Design review of a minibinder against a bacterial MPN domain-containing protein

The target was a bacterial MPN domain-containing protein, with this sequence: MSQLSFSSFDSSLMVRDAQGRYLLATAEQILEAARQAIERKMQRGTAFTSPAAVKEYLRAKLAGFEHEVFAVLFMDTQHRLIEYAEMFRGTIDGASVYPRELVKEALRLNAAAVIVSHNHPSGNPEPSAADRALTSQIKQALGQVDVRVLDHVIVAGTDTTSFAERGLI

The starting design was an 80-residue minibinder: SDEEEREELIRELMELIVRAIRILEELDQEEPTEEVERRDERVFITLQRNVVILEMLEKGRADHREVREHIAIAAEVLSQ

Modelled complex:
Amino acid sequence: MSQLSFSSFDSSLMVRDAQGRYLLATAEQILEAARQAIERKMQRGTAFTSPAAVKEYLRAKLAGFEHEVFAVLFMDTQHRLIEYAEMFRGTIDGASVYPRELVKEALRLNAAAVIVSHNHPSGNPEPSAADRALTSQIKQALGQVDVRVLDHVIVAGTDTTSFAERGLI
Amino acid sequence: SDEEEREELIRELMELIVRAIRILEELDQEEPTEEVERRDERVFITLQRNVVILEMLEKGRADHREVREHIAIAAEVLSQ
């Protein structure tokens, strides 16, 4: 992405091309600039101070996928993000997400806690029985190595569901 | 028309996204007091939400009434 120079007076959004000309920014250029700003901020070890911040971050990461992606926020003792990792792509079920791989990665990163997440491309935010069973398996496995599972967040387009808020974790 | 409304909402979201990015850049230059950190978090949440909404609106998958409600909230958060 080339450098974006924004000029916003009343309604004009401008970017500078390689020839130095100012053109109206497209929605995709604005989105790309926003994604880069979000990523830079998260890479500085941003602490998640509220459930809303977690939900919005995960929504921004996962809402656009047209297939299921299982992702993990690995966090330190102060709940600062160590790493966001997409650990599986494709149909999510108990056979496709392996708790021992989460354990291995959590130990490699010296994580104290995780938040797990996946999207439902269908747009249905409701947890399935498989989602609940997988969450329980992960919680048990990580608990053996003193890593807490703080939440499981389902992203379904603009909707999110938190297991913690629903009392499911 | 519905398409004219969609295009108008897209422009409003783009403007709010740019404004949020600028505010975050400005806050990065300030002393990290509790007030600055609280504002930083509110603006960051607003930026992330607006990104998702713009993506859904581009795909024709967003309810225009709901988008207007979000725009009003975002504008209030980003005021000042």
């Amino acid at each position: 992405m080339s450098q974006l120079s924004f000029s916003s007076f009343d309604s004009s959004l401008m970017v500078r091309d390689a020839q130095g000309r100012y053109l109206l920014a497209t929605a995709e250029q604005i989105l790309e600039a926003a994604r880069q700003a979000i990523e830079r901020k998260m890479q500085r070890g941003t602490a998640f101070t509220s459930p809303a911040a977690v939900k919005e971050y995960l929504r921004a990461k996962l809402a656009g996928f047209e297939h299921e992606v299982f992702a993990v926020l690995f966090m330190d003792t102060q709940h600062r993000l160590i790493e966001y990792a997409e650990m599986f792509r494709g149909t999510i079920d108990g056979a496709s997400v392996y708790p021992r791989e989460l354990v291995k990665e959590a130990l490699r990163l010296n994580a104290a806690a995780v938040i797990v997440s996946h999207n439902h491309p269908s747009g249905n935010p409701e947890p399935s029985a498989a989602d609940r069973a997988l969450t329980s398996q992960i919680k048990q496995a990580l608990g053996q190595v003193d890593v807490r599972v703080l939440d499981h967040v389902i992203v379904a387009g603009t909707d999110t569901t938190s297991f913690a808020e629903r009392g499911l974790i | 028309s519905d398409e004219e409304e969609r295009e108008e909402l897209i422009r409003e979201l783009m403007e709010l996204i740019v404004r949020a990015i600028r505010i975050l850049e400005e806050l990065d230059q300030e002393e990290p007091t509790e007030e600055v950190e609280r504002r930083d978090e509110r603006v960051f949440i607003t930026l992330q939400r607006n990104v998702v909404i713009l993506e859904m609106l581009e795909k024709g998958r967003a309810d225009h009434r709901e988008v207007r409600e979000h725009i009003a909230i975002a504008a209030e958060v980003l005021s000042q």

All structures and outcomes here are computed predictions, and none has been checked by experiment.

In round 1, V52D was predicted to be harmful for binding to the target. V52, in the binder's second helix, had rested against target R59 and A60, and with aspartate there the binder could not be placed with confidence. Burying a carboxylate in place of a hydrophobic side chain probably cost more than the nearby arginine could repay. The starting design remained the parent.

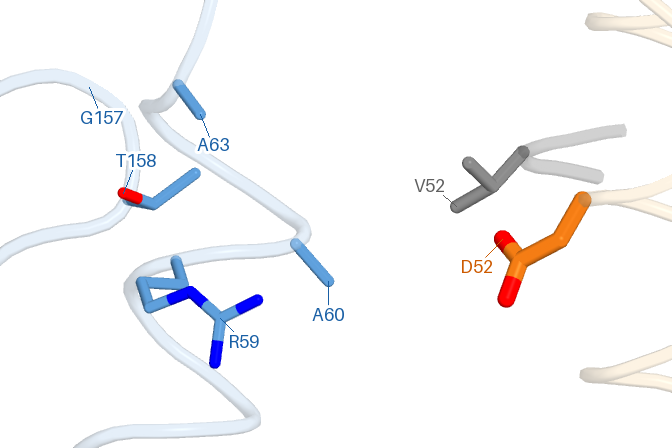
V52D is shown near target R59, A60 and A63, with the old side chain gray, the new one orange and target residues blue. Dashes in these pictures mark polar contacts in a single prediction; the discussion ignores those that don't recur across predictions.

The R22T mutation in round 2 spared predicted affinity for the target. R22, in the binder's first helix, had only grazed target F6, S7 and S8, and threonine made no consistent contact. The long, charged side chain seemed to add little, and the parent was retained.

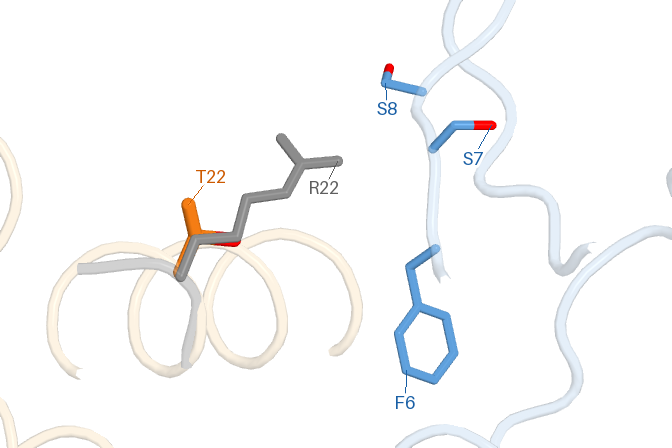
R22T is shown beside target F6, S7 and S8.

Following E41S in round 3, the binder was expected to bind about as strongly as before. E41, in its second helix, had hydrogen-bonded to target T49 and S50, whereas the shorter serine scarcely reached T49. Those bonds may have been worth little because water can satisfy the same groups. The mutation was not kept.

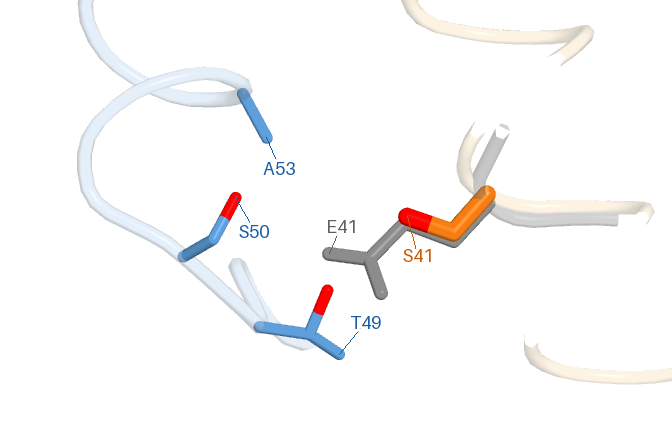
E41S is shown with target T49, S50 and A53.

In round 4, F44L+N50A was likely a wash for predicted binding. In the binder's second helix, F44 had lain against target I38, K41 and M42, and leucine held on to I38 and K41. Binder position 50 had no lasting contact in either form, while binder I45 picked up target A52. A smaller hydrophobe appeared adequate at position 44, but the parent stood.

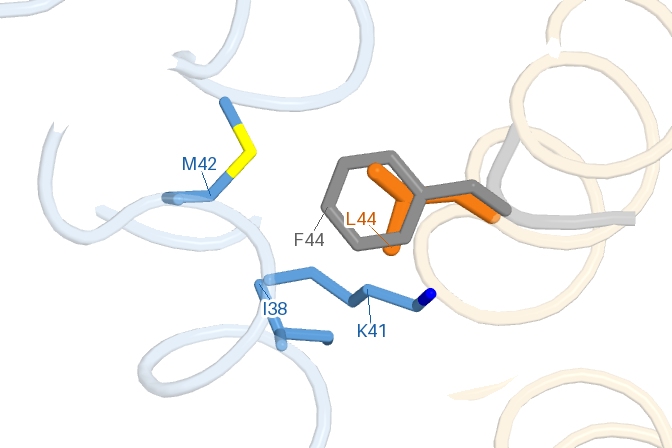
F44L is shown against target I38, K41 and M42.

As for R22E+E55I in round 5, the binder ended up with far worse predicted binding. Its first-helix R22 had skimmed target F6, S7 and S8, and its second-helix E55 had leaned on target L31 while forming a salt bridge with R35. The variant yielded no reliable binding geometry, so the contacts could not show whether the charge reversal, the isoleucine or their combination was responsible. Both mutations were dropped.

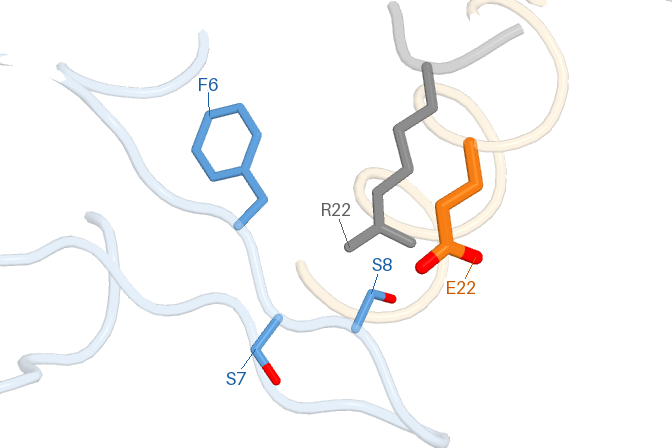
R22E is shown near target F6, S7 and S8, with the variant laid onto the parent's pose.

Put simply, E15K in round 6 left the modelled binder sticking to the target much as before. E15, in the first helix, had been at the fringe of target S11 and L13. Lysine settled against L13, presumably through its hydrocarbon stem, and binder I45 gained target A52. The added packing brought no clear benefit, and the parent was unchanged.

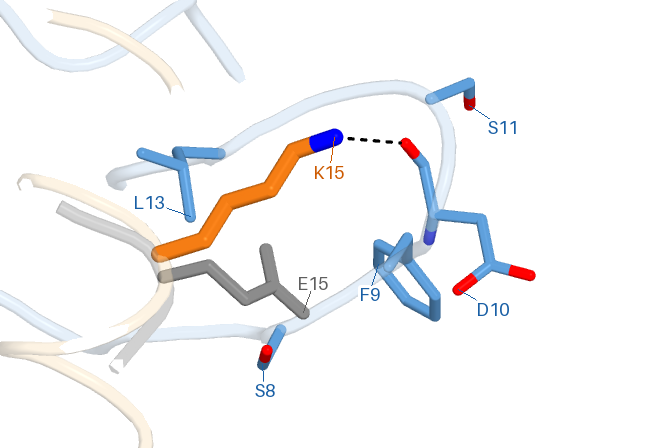
E15K is shown near target D10, S11 and L13.

For predicted binding, V18M in round 7 was inconsequential. Valine and methionine at this first-helix position both met target F6, L13 and I30, and binder I45 again gained target A52. The hydrophobic patch apparently had room for a longer side chain without rewarding it, so valine stayed.

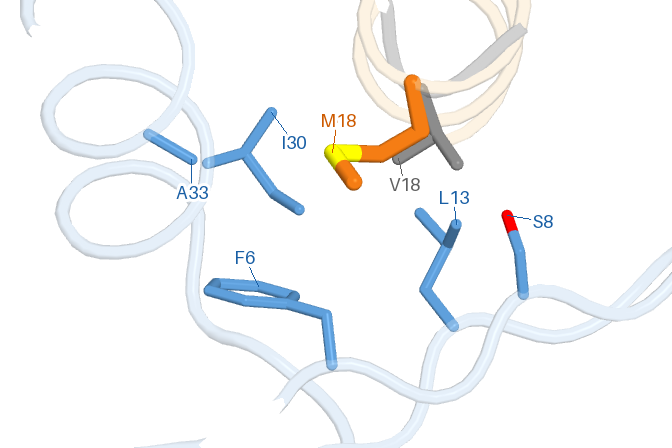
V18M is shown against target F6, L13 and I30.

The R49H mutation in round 8 left computed affinity essentially intact. R49, in the binder's second helix, had lain along target E56 and formed a salt bridge with it, but also sat near the positive charge of target R59. Histidine kept only the packing against E56. Losing an attraction and a repulsion together may have balanced out, and the parent kept arginine.

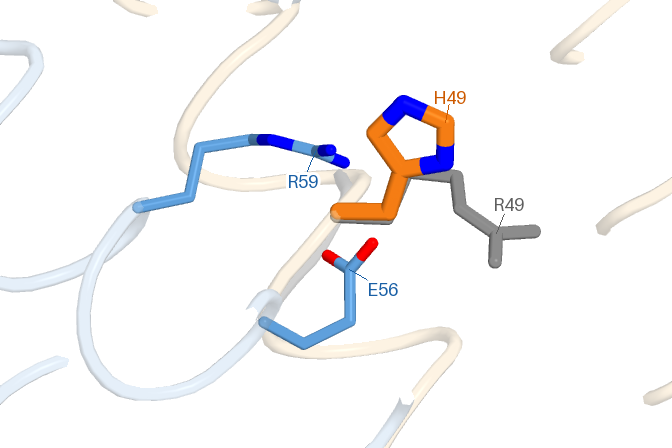
R49H is shown with target E56 and R59.

Following E55L in round 9, the binder was predicted to bind the target more strongly. This second-helix position gave up its salt bridge with target R35 and kept its contact with target L31. The likely explanation was that a nonpolar partner for L31 mattered more than the ion pair, since glutamate pays a price for shedding water beside a hydrophobic surface. The E55L variant became the parent.

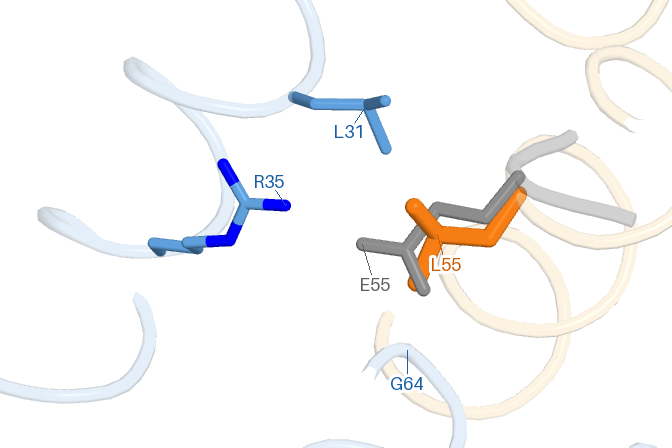
E55L is shown with target L31, R35 and G64.

In round 10, K59M was likely an improvement in modelled binding. K59, in the binder's second helix, had made a hydrogen bond to the backbone of target G64 and a salt bridge with target E66. Methionine only brushed those residues and A63. Elsewhere, binder Q48 regained a hydrogen bond to the backbone of target Y57, and binder I45 lost target A53. These contacts did not readily explain the gain, though avoiding a partly buried charge may have helped. K59M joined E55L in the parent.

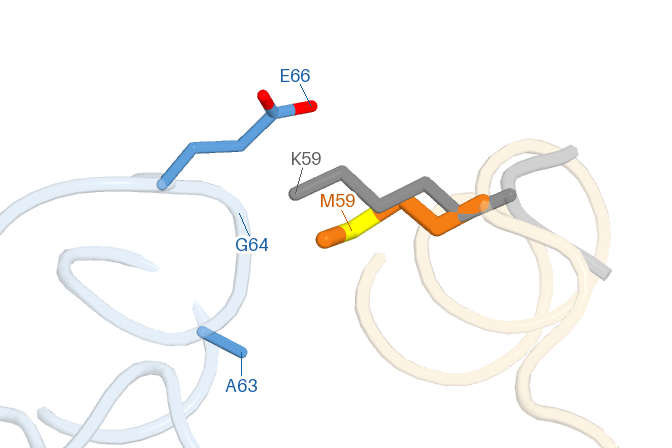
K59M is shown beside target A63, G64 and E66.

As for R49D in round 11, the binder ended up binding worse in the prediction. Aspartate at this second-helix position formed a salt bridge with target R59, but traded arginine's packing and salt bridge with target E56 for a close approach of negative charges. Binder E41 also lost its hydrogen bond to target T49. Since histidine had been tolerated without the E56 salt bridge, repulsion or lost packing seemed the likelier cause. The mutation was discarded.

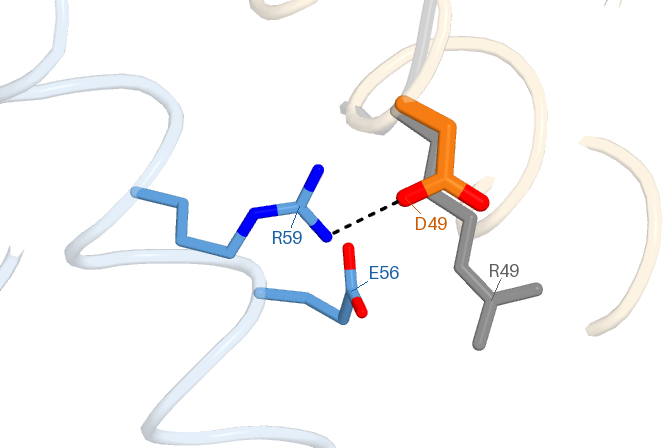
R49D is shown with target E56 and R59.

Put simply, Q48M+I53Y in round 12 made the modelled binder stick to the target more tightly. In the second helix, Q48 had contacted target I38, E56 and A60 and hydrogen-bonded to the backbone of Y57. Methionine instead nestled among target I38, A53, E56 and Y57. Binder I53 had hardly reached target T158, whereas tyrosine rested against it. Binder E41 gained a hydrogen bond to target S50 and binder M59 closed onto target G64, while binder I45 and V52 lost target E56 and A63, respectively.

A flexible hydrophobe may have suited the largely nonpolar surroundings of position 48, and the aromatic ring may have extended the interface, but neither mutation was tried alone. Both were carried into the parent.

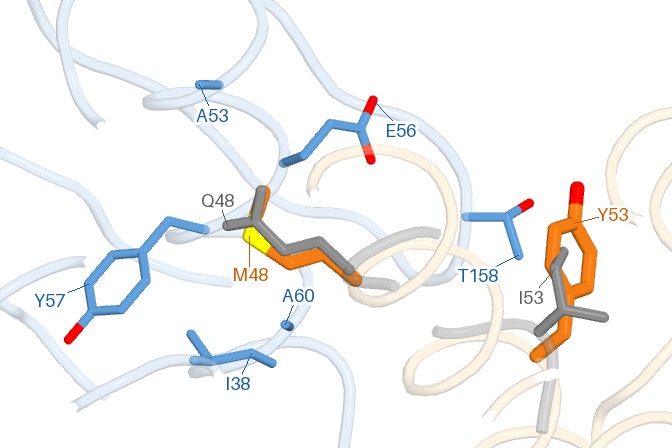
Q48M+I53Y is shown with target I38, A53, E56, Y57, A60 and T158.

For binding to the target, R11V in round 13 was computed to be inconsequential. R11, in the binder's first helix, had made no persistent contact, and valine only glanced off target L13. The position seemed too peripheral for a small hydrophobe to matter, and the parent was retained.

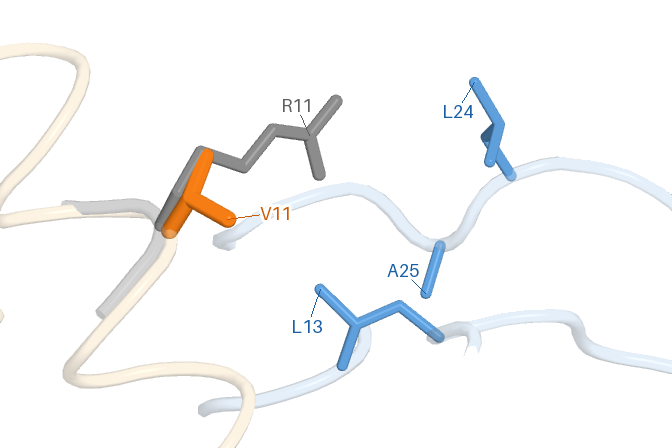
R11V is shown near target L13, L24 and A25.

The V18Q+R22T mutations in round 14 spared predicted affinity. In this parent, first-helix V18 rested only on target L13, and glutamine did the same. Neither arginine nor threonine at binder position 22 held a stable contact. Position 18 was probably exposed enough to accommodate a polar amide. Neither mutation was kept.

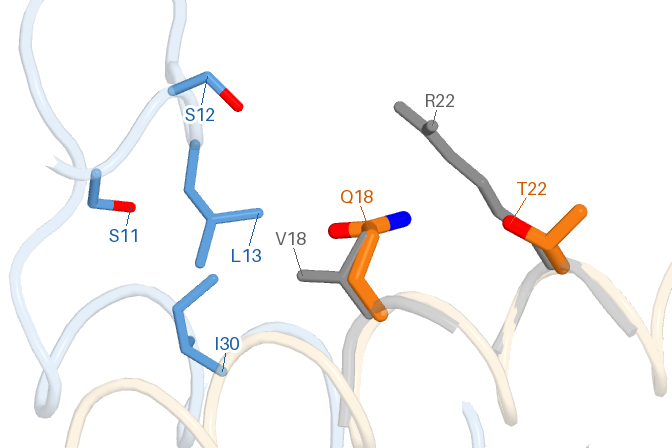
V18Q+R22T is shown near target S11, S12, L13 and I30.

Following M59Q in round 15, the binder was expected to bind about as strongly as the parent. Second-helix M59 had lain against target G64 and E66, whereas glutamine hydrogen-bonded to the G64 backbone. Binder R61 added a hydrogen bond to the backbone of target A63. Polar bonds apparently made up for the lost packing, suggesting that either uncharged side chain suited this loop. Methionine stayed.

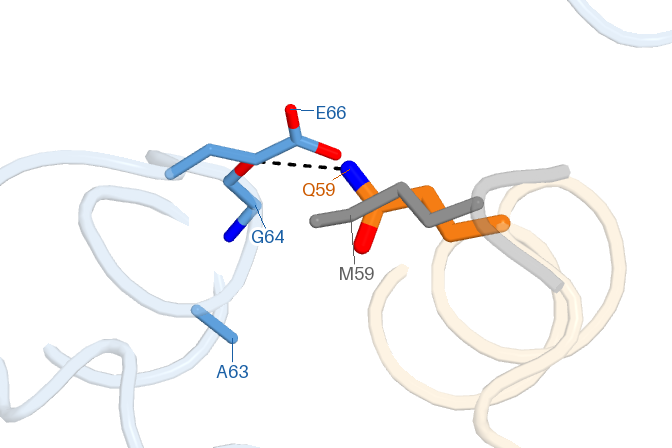
M59Q is shown beside target A63, G64 and E66.

In round 16, E8R+L55I was predicted to be a wash. Position 8, in the binder's first helix, had no regular contact with either charge. In the second helix, isoleucine met target L31 as leucine had, although binder M56 lost target A63. The parent was kept. This tolerance of I55 hinted that the large loss in round 5 came from R22E or from the pairing, though the parent had changed in between.

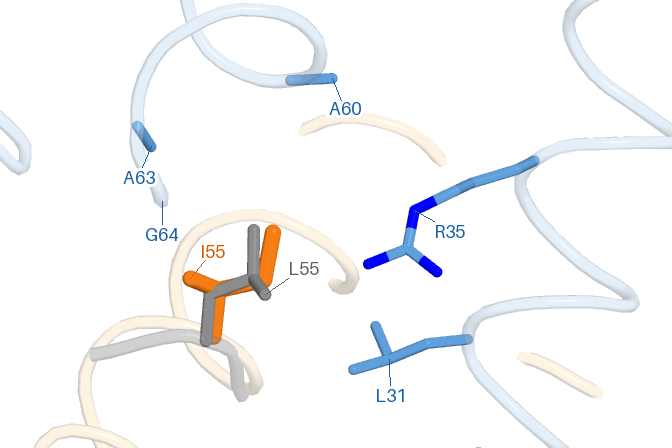
L55I is shown with target L31, R35, A60, A63 and G64.

The best design was the parent from round 12, carrying Q48M+I53Y+E55L+K59M. It was predicted to bind far better than the starting design, and its interface was modelled with confidence.

Its sequence was: SDEEEREELIRELMELIVRAIRILEELDQEEPTEEVERRDERVFITLMRNVVYLLMLEMGRADHREVREHIAIAAEVLSQ

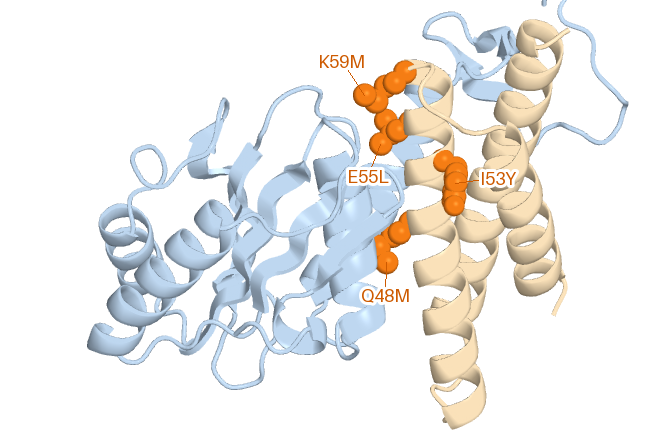
The final complex is shown with the target pale blue, the binder pale orange and side chains that differ from the start as orange spheres.

Overall, the predictions favored a largely hydrophobic face on the binder's second helix. F44, L47 and M48 gathered around target I38, V52 sat against target R59 and A60, and V51, L54 and L55 covered target L31. From the first helix, M14 and I17 met target I30, and I21 met target A33, A34 and A37. Of these binder positions, 14, 17, 21, 47, 51 and 54 were never varied, so their importance rested on contacts alone.

The clearest predicted preferences in the binder were for an aliphatic side chain at 55, leucine or isoleucine, and an uncharged one at 59, methionine or glutamine, even at the cost of salt bridges. Methionine at 48 and tyrosine at 53 were favored as a pair. Position 44 accepted phenylalanine or leucine, and 49 accepted arginine or histidine, both able to lie against target E56. Binder positions 8, 11, 15, 18, 41 and 50 tolerated the substitutions tried but offered no gain. The predictions argued against aspartate at binder positions 52 and 49, and strongly against combining R22E with E55I.